# Designing a nanobody against SdhE

The target is SdhE, a bacterial FAD assembly factor. The binding site is mostly helical and mixes hydrophobic and charged side chains.

Target sequence: MDILRKKLLFRSSHRGTKEMDILLGTFFKDNYDLLNEKELLEFKLLLMITDKALSDWLIMGKNAPEIDNIEISKRLKEYVIKRALKN

Starting nanobody, numbered sequentially along the chain: QVQLQESGGGLVQAGGSLRLSCAASGSISSVSIMGWYRQAPGKQREFVAISLDSTPIYAGSVKGRFTISRDNAKNTVYLQMNSLEPEDTAVYYCNVQTVRGEYWGQGTQVTVSA

Here is the predicted structure of the unmutated complex.
């Protein structure tokens, strides 16, 4: 695992809310081998967004163009839906 | 191998504006995050604004007041800072992130007086 991926795994797992830490950390862990260079940097952008804004967008379904413009956010939504359907 | 030079800092009264520039010398991949962090005395360095391509992300405290932009042909990133408050006083650092490495400028002081 390269330096960027290790750094992102740590940051995604230590954001400050347990729910978002688990969700983002699990998403990254499950997908890190599949992400290309641009997607890794996009995930870093997602980590800069506040947990409230991310939760509003992801859980509450609120419109957030700044998050939708980050291409990898679509993968995150798919991942959350897939996990929810599997339960 | 990448050197970053900030400019545009200074002293300004509350409510004023400043425009920061950061020019990168050397070769930077077109896939890069460019942006700005800041550090106030006695505090940890914090995120201000970053951009991948044309997608900007802002810290909540500056959203609506600051605007980041890039000129990829010049390898330059800008930060337009409006409605400045004393709480914006900090050293502002340019940052470039790629999968190969992360690069920091030396910083430029921004001081906002009441």
């Amino acid at each position: 695992m390269d330096i960027l991926r290790k750094k992102l795994l740590f940051r995604s797992s230590h954001r400050g809310t347990k729910e978002m830490d688990i969700l983002l950390g699990t998403f990254f862990k499950d997908n890190y081998d599949l992400l290309n260079e641009k997607e890794l940097l996009e995930f870093k952008l997602l980590l800069m967004i506040t947990d409230k804004a991310l939760s509003d967008w992801l859980i509450m379904g609120k419109n957030a163009p700044e998050i939708d413009n980050i291409e990898i956010s679509k993968r995150l939504k798919e991942y959350v839906i897939k996990r929810a359907l599997k339960n | 191998q990448v050197q970053l030079q900030e400019s545009g800092g200074g002293l300004v009264q509350a409510g004023g504006s400043l425009r920061l520039s950061c020019a990168a010398s050397g070769s930077i991949s077109s896939v890069s995050i460019m942006g700005w962090y800041r550090q106030a005395p006695g505090k940890q360095r914090e995120f201000v604004a970053i951009s991948l391509d044309s997608t900007p992300i802002y810290a909540g405290s500056v959203k609506g007041r600051f605007t980041i932009s890039r000129d990829n042909a010049k390898n330059t990133v800008y930060l337009q800072m409006n409605s400045l408050e004393p709480e914006d006083t900090a050293v502002y650092y340019c940052n470039v992130q790629t999968v190969r490495g992360e690069y920091w400028g030396q910083g430029t002081q921004v001081t906002v007086s009441a």

All structures and effects here come from computational prediction of the interface, and none is measured.

## I50L

What happens when isoleucine becomes its isomer leucine in CDR2?

Prediction: The mutant scores above the starting design and is carried forward. Both side chains rest against target L45 and M48. Leucine branches one carbon farther from the backbone, which may fit this hydrophobic surface better.

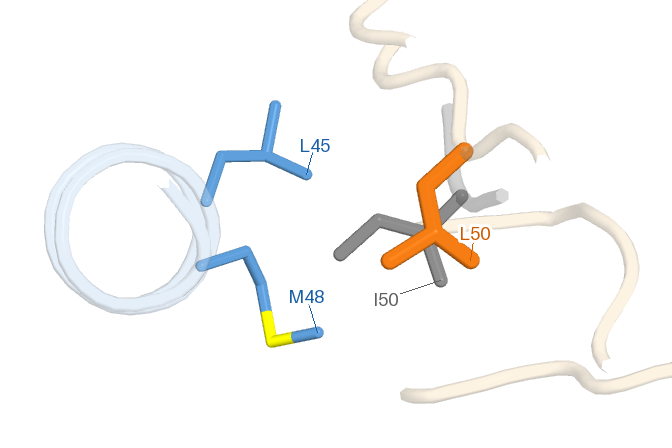
I50L beside target L45 and M48, with the old side chain gray, the new one orange and target residues blue. In every panel, a dashed line is a polar contact in that particular model; the text counts only contacts that most of the models share.

## I33L + I57H

Can CDR1 take the same swap while CDR2 gains a histidine?

Prediction: This mutant is far less likely to bind, by the model. Previously, I33 lay against target L41, K44 and L45, and I57 against L45 and M48. No reliable pose emerges now. Polar histidine may suit that patch poorly, though either mutation could be responsible.

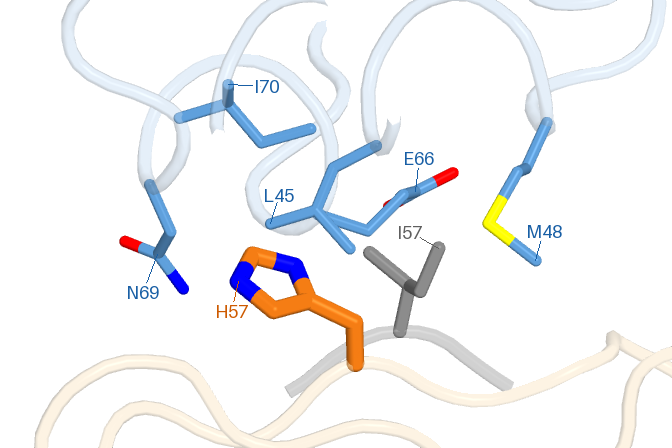
I57H with target L45, M48, E66, N69 and I70.

## I33G + L52W

What if CDR1 loses a side chain and CDR2 gains a bulky one?

Prediction: Predicted affinity falls sharply, and the binder's placement becomes uncertain. Glycine removes the side chain that covered target L41, K44 and L45. Tryptophan may crowd the spot where L52 met target L41, E42 and L45.

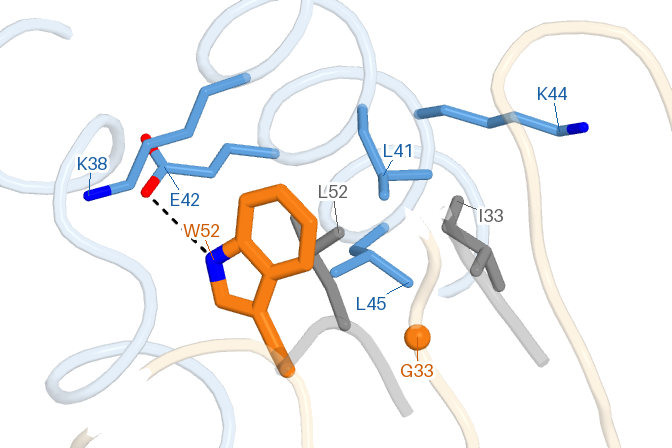
L52W and I33G near target L41, E42, K44 and L45.

## S32W + I33L + T55E

How do tryptophan and leucine in CDR1 fare alongside an acid in CDR2?

Prediction: The mutant scores far below the best design so far, with no dependable pose. S32 only grazed target L41, while T55 leaned on target N69 and I70. Added bulk, added charge or reshaping the contact at position 33 could each be the cause.

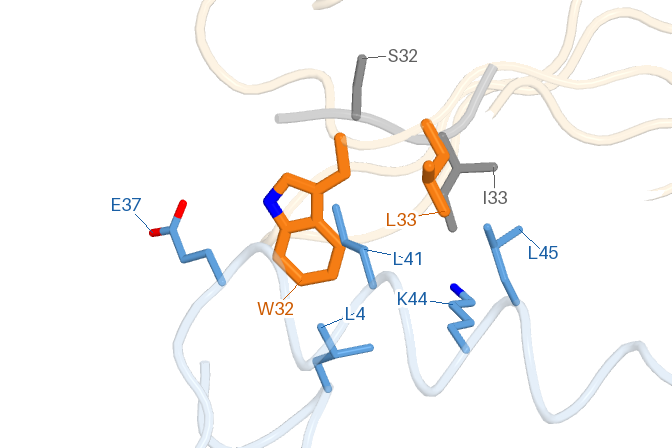
I33L and S32W overlaid on the earlier pose, near target E37, L41 and L45.

## S29T

Does one extra methyl group in CDR1 matter?

Prediction: The predicted effect is strongly negative, and the model cannot settle on a pose. S29 merely brushed target E37, so the contacts do not explain the loss.

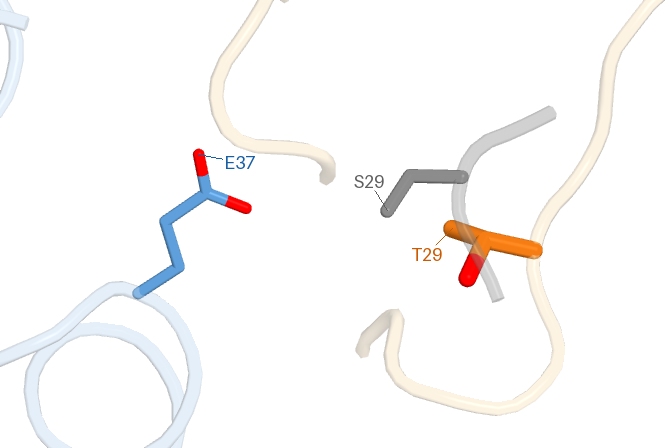
S29T overlaid on the earlier pose, beside target E37.

## V31I + S32N + Q97D

What comes of two slightly larger CDR1 residues and an acid in CDR3?

Prediction: This mutant is expected to be a stronger binder, and all three mutations are kept. I31 reaches target E37 and K38, where valine met only K38. N32, like serine, just skims target L41. D97 replaces glutamine's hydrogen bond to target K44 with a salt bridge. Wider packing and charge pairing may both help, but their effects cannot be separated.

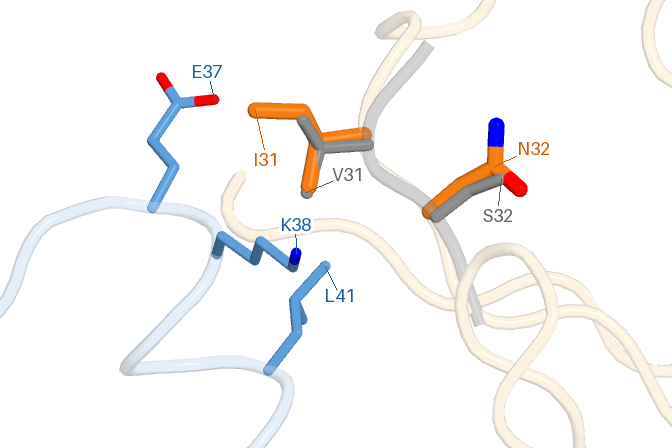
V31I and S32N with target E37, K38 and L41.

## N32D + L52T + I57L

Can CDR1 carry an acid while two CDR2 side chains change shape?

Prediction: The modelled affinity drops steeply, and the binder sits differently. D32 loses asparagine's faint contact with target L41. T52 keeps L41 but gives up E42 and L45, hydrogen-bonding to E37 instead. Residue 57 moves from target L45 and M48 to K38, L41 and E42. The new contacts apparently cannot replace the old hydrophobic packing.

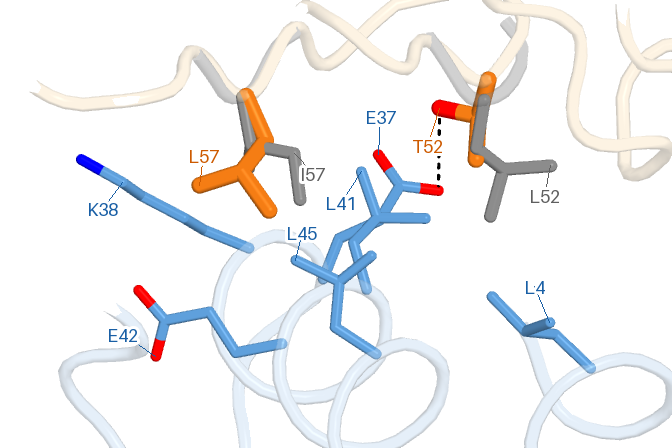
I57L and L52T near target E37, K38, L41 and E42, with the old binder overlaid on the new pose.

## L50I + R100Y

What if isoleucine returns to position 50 and CDR3 gains a tyrosine?

Prediction: The mutant scores below the best design so far. I50 still meets target L45 and M48, and Y100 grazes target E37, where arginine had no lasting contact. Binder V99 gains target M1, but T55 loses I70 and I57 loses M48. This fits the earlier preference for leucine, although tyrosine may contribute.

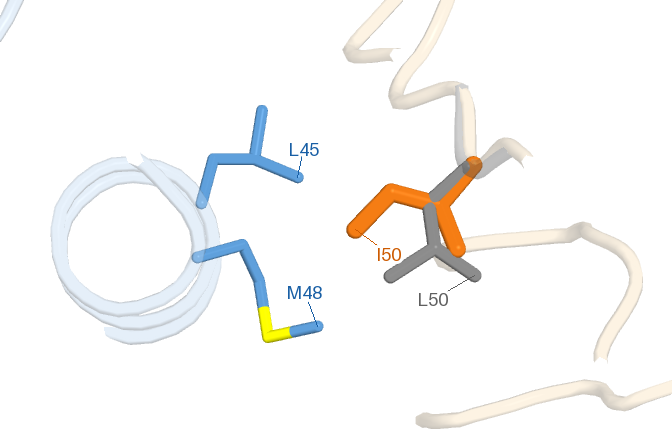
L50I beside target L45 and M48, with the old binder overlaid on the new pose.

## L52G

What does removing this CDR2 side chain do by itself?

Prediction: A much weaker binder is expected. Leucine covered target L41, E42 and L45, whereas glycine only brushes E37 and L41 in an altered pose. This single mutation suggests that L52 helps hold the binder in place.

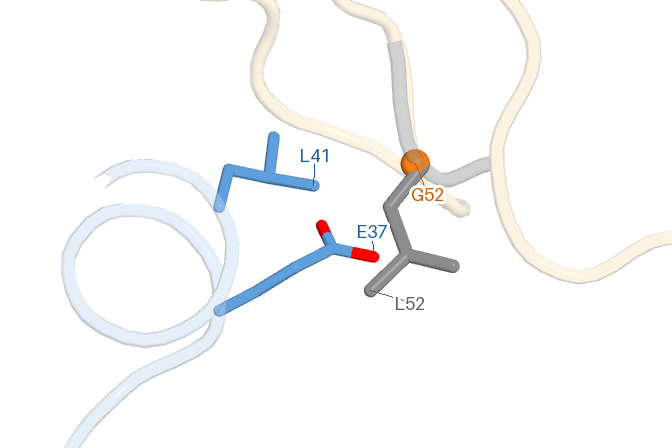
L52G near target E37 and L41, with the old binder overlaid on the new pose.

## L52I + I57F

Is it enough for two CDR2 positions to remain hydrophobic?

Prediction: By the model, binding becomes far less likely, and no convincing pose remains. L52 and I57 both rested on target L45. Earlier branching at 52 or a rigid ring at 57 may spoil that fit, suggesting that shape matters as well as hydrophobicity.

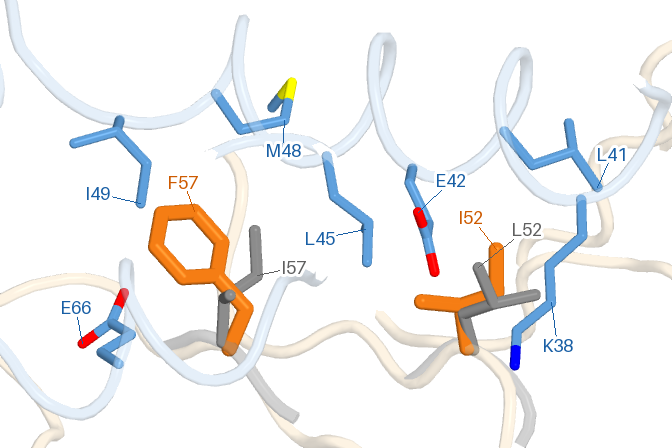
L52I and I57F overlaid on the earlier pose, near target L41, E42, L45 and M48.

## I31R + D53T + Y58S

How does the binder respond to arginine in CDR1 and two small polar residues in CDR2?

Prediction: Predicted affinity falls a long way, leaving the pose unresolved. I31 lay against target E37 and K38, while D53 lightly touched K38 and Y58 grazed E66. Adding a positive charge and removing a negative one near K38 may be unfavorable.

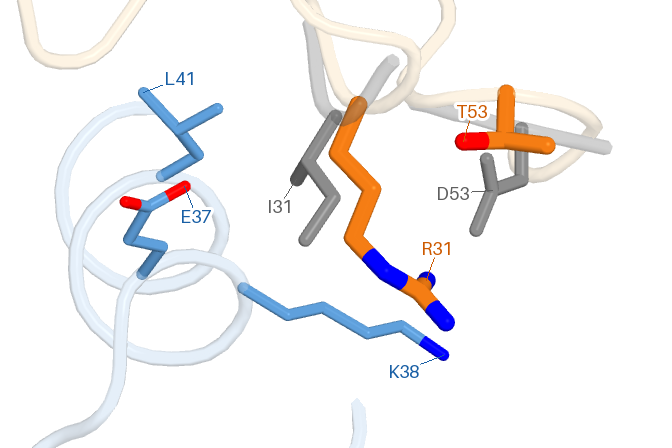
I31R and D53T overlaid on the earlier pose, near target E37, K38 and L41.

## S29Y + L50V + I57Q

What about tyrosine in CDR1 with valine and glutamine in CDR2?

Prediction: The predicted effect is negative and large, with no trustworthy pose. S29 had no persistent contact, but L50 and I57 both covered target L45 and M48. Shortening one and making the other polar plausibly weakens that packing, though S29Y may also matter.

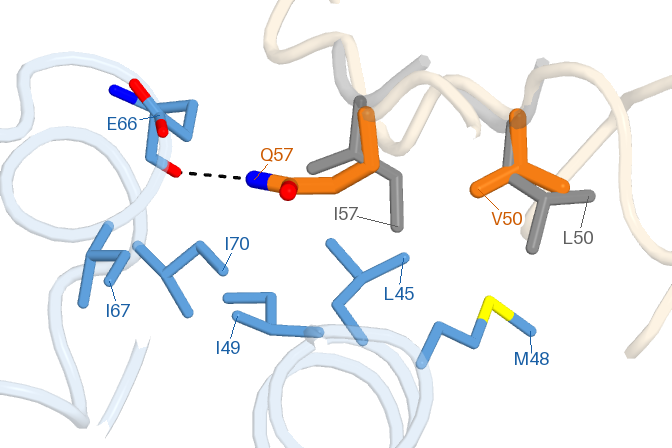
I57Q and L50V near target L45, M48, I49 and I70.

## P56K + D97E

What follows from a lysine in CDR2 and a longer acid in CDR3?

Prediction: Predicted affinity rises, and both mutations are carried forward. K56, like proline, only grazes target E66. E97 forms salt bridges with target K7 and K44, where aspartate reached only K44. Binder E102 also pairs with K7, while T55 loses its packing on target N69 and V99 its contact with L41. Glutamate's extra reach is a plausible explanation, but it is not tested alone.

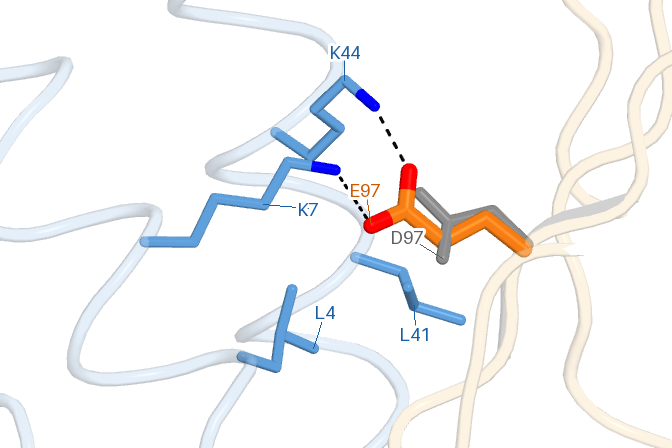
D97E with target L4, K7, L41 and K44, with the old binder overlaid on the new pose.

## I33W + E102Q

Can the binder take a large ring in CDR1 and lose a charge in CDR3?

Prediction: The mutant scores well below the best design so far and cannot be placed reliably. Tryptophan may be too large for the space I33 filled beside target L41, K44 and L45. Glutamine cannot preserve E102's salt bridge to target K7.

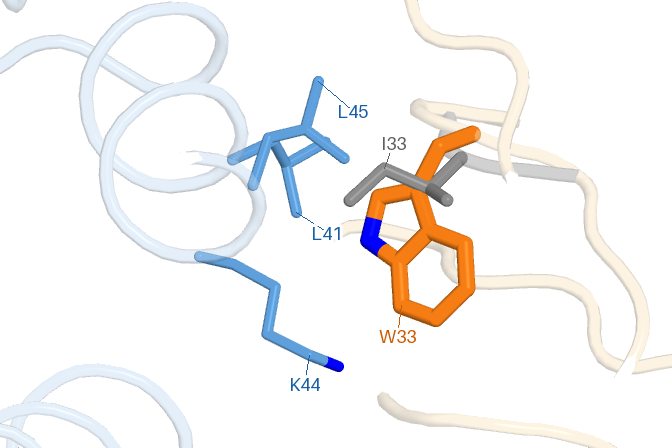
I33W overlaid on the earlier pose, near target L41, K44 and L45.

## I33V + L50F

What if one hydrophobic residue shrinks while another grows?

Prediction: This mutant is expected to be a weaker binder. V33 retains all of isoleucine's partners, but F50 keeps target M48 and loses L45. Binder E97 gains packing against target K44, and E102 a salt bridge to it. These gains apparently do not offset the altered hydrophobic fit.

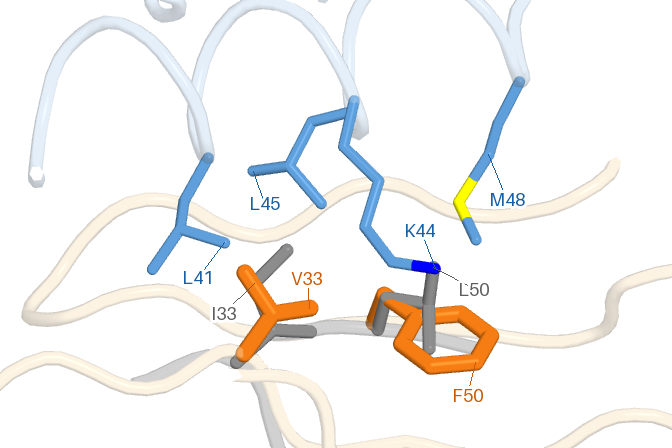
I33V and L50F with target L41, K44, L45 and M48.

## S29T + I33Y

How do threonine and tyrosine fare together in CDR1?

Prediction: The model finds binding much less likely and offers no firm pose. S29 only skimmed target E37, while I33 sat against L41, K44 and L45. Tyrosine may crowd that space, but S29T alone already caused a large drop.

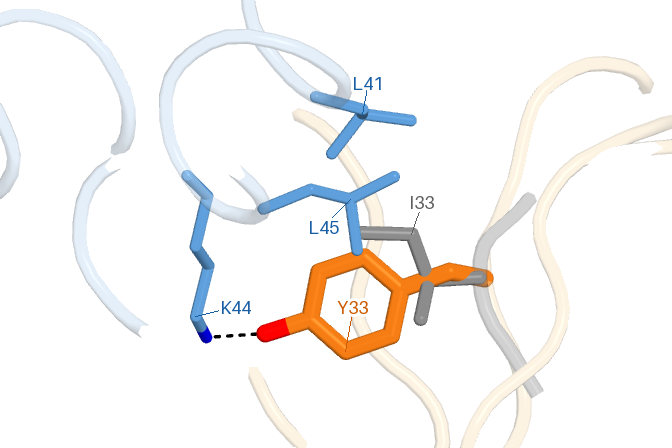
I33Y beside target L41, K44 and L45.

## The final design

The best design overall carries V31I + S32N + I50L + P56K + Q97E. It scores far above the start, though its predicted interface is only moderately confident.

Final sequence: QVQLQESGGGLVQAGGSLRLSCAASGSISSINIMGWYRQAPGKQREFVALSLDSTKIYAGSVKGRFTISRDNAKNTVYLQMNSLEPEDTAVYYCNVETVRGEYWGQGTQVTVSA

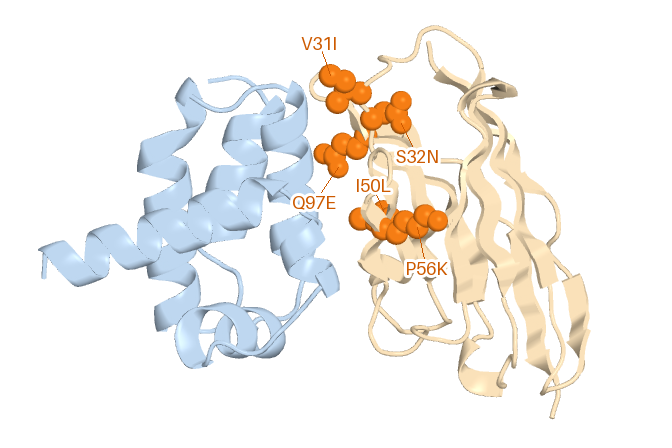
The final complex, with the target pale blue, the binder pale orange and side chains that differ from the start as orange spheres.

## What SdhE wants from a binder

The predictions favor medium-sized aliphatic side chains over target L41, L45 and M48. Binder I33, L50, L52 and I57 supply them, with framework Y37 and F47 also covering M48. Single mutations support leucine at 50 and 52; the evidence at 33 and 57 comes only from combinations.

Around this core, the favored design pairs charges: binder E97 with target K7 and K44, E102 with K7, D53 with K38, and K63 with E66. Binder I31 rests against target E37 and K38, V99 against L4 and E37, and T55 hydrogen-bonds to the backbone of N69.

The predictions argue against glycine at 52 and threonine at 29. Less directly, they discourage aromatic or polar replacements in the core and the removal of acids that face the target's lysines.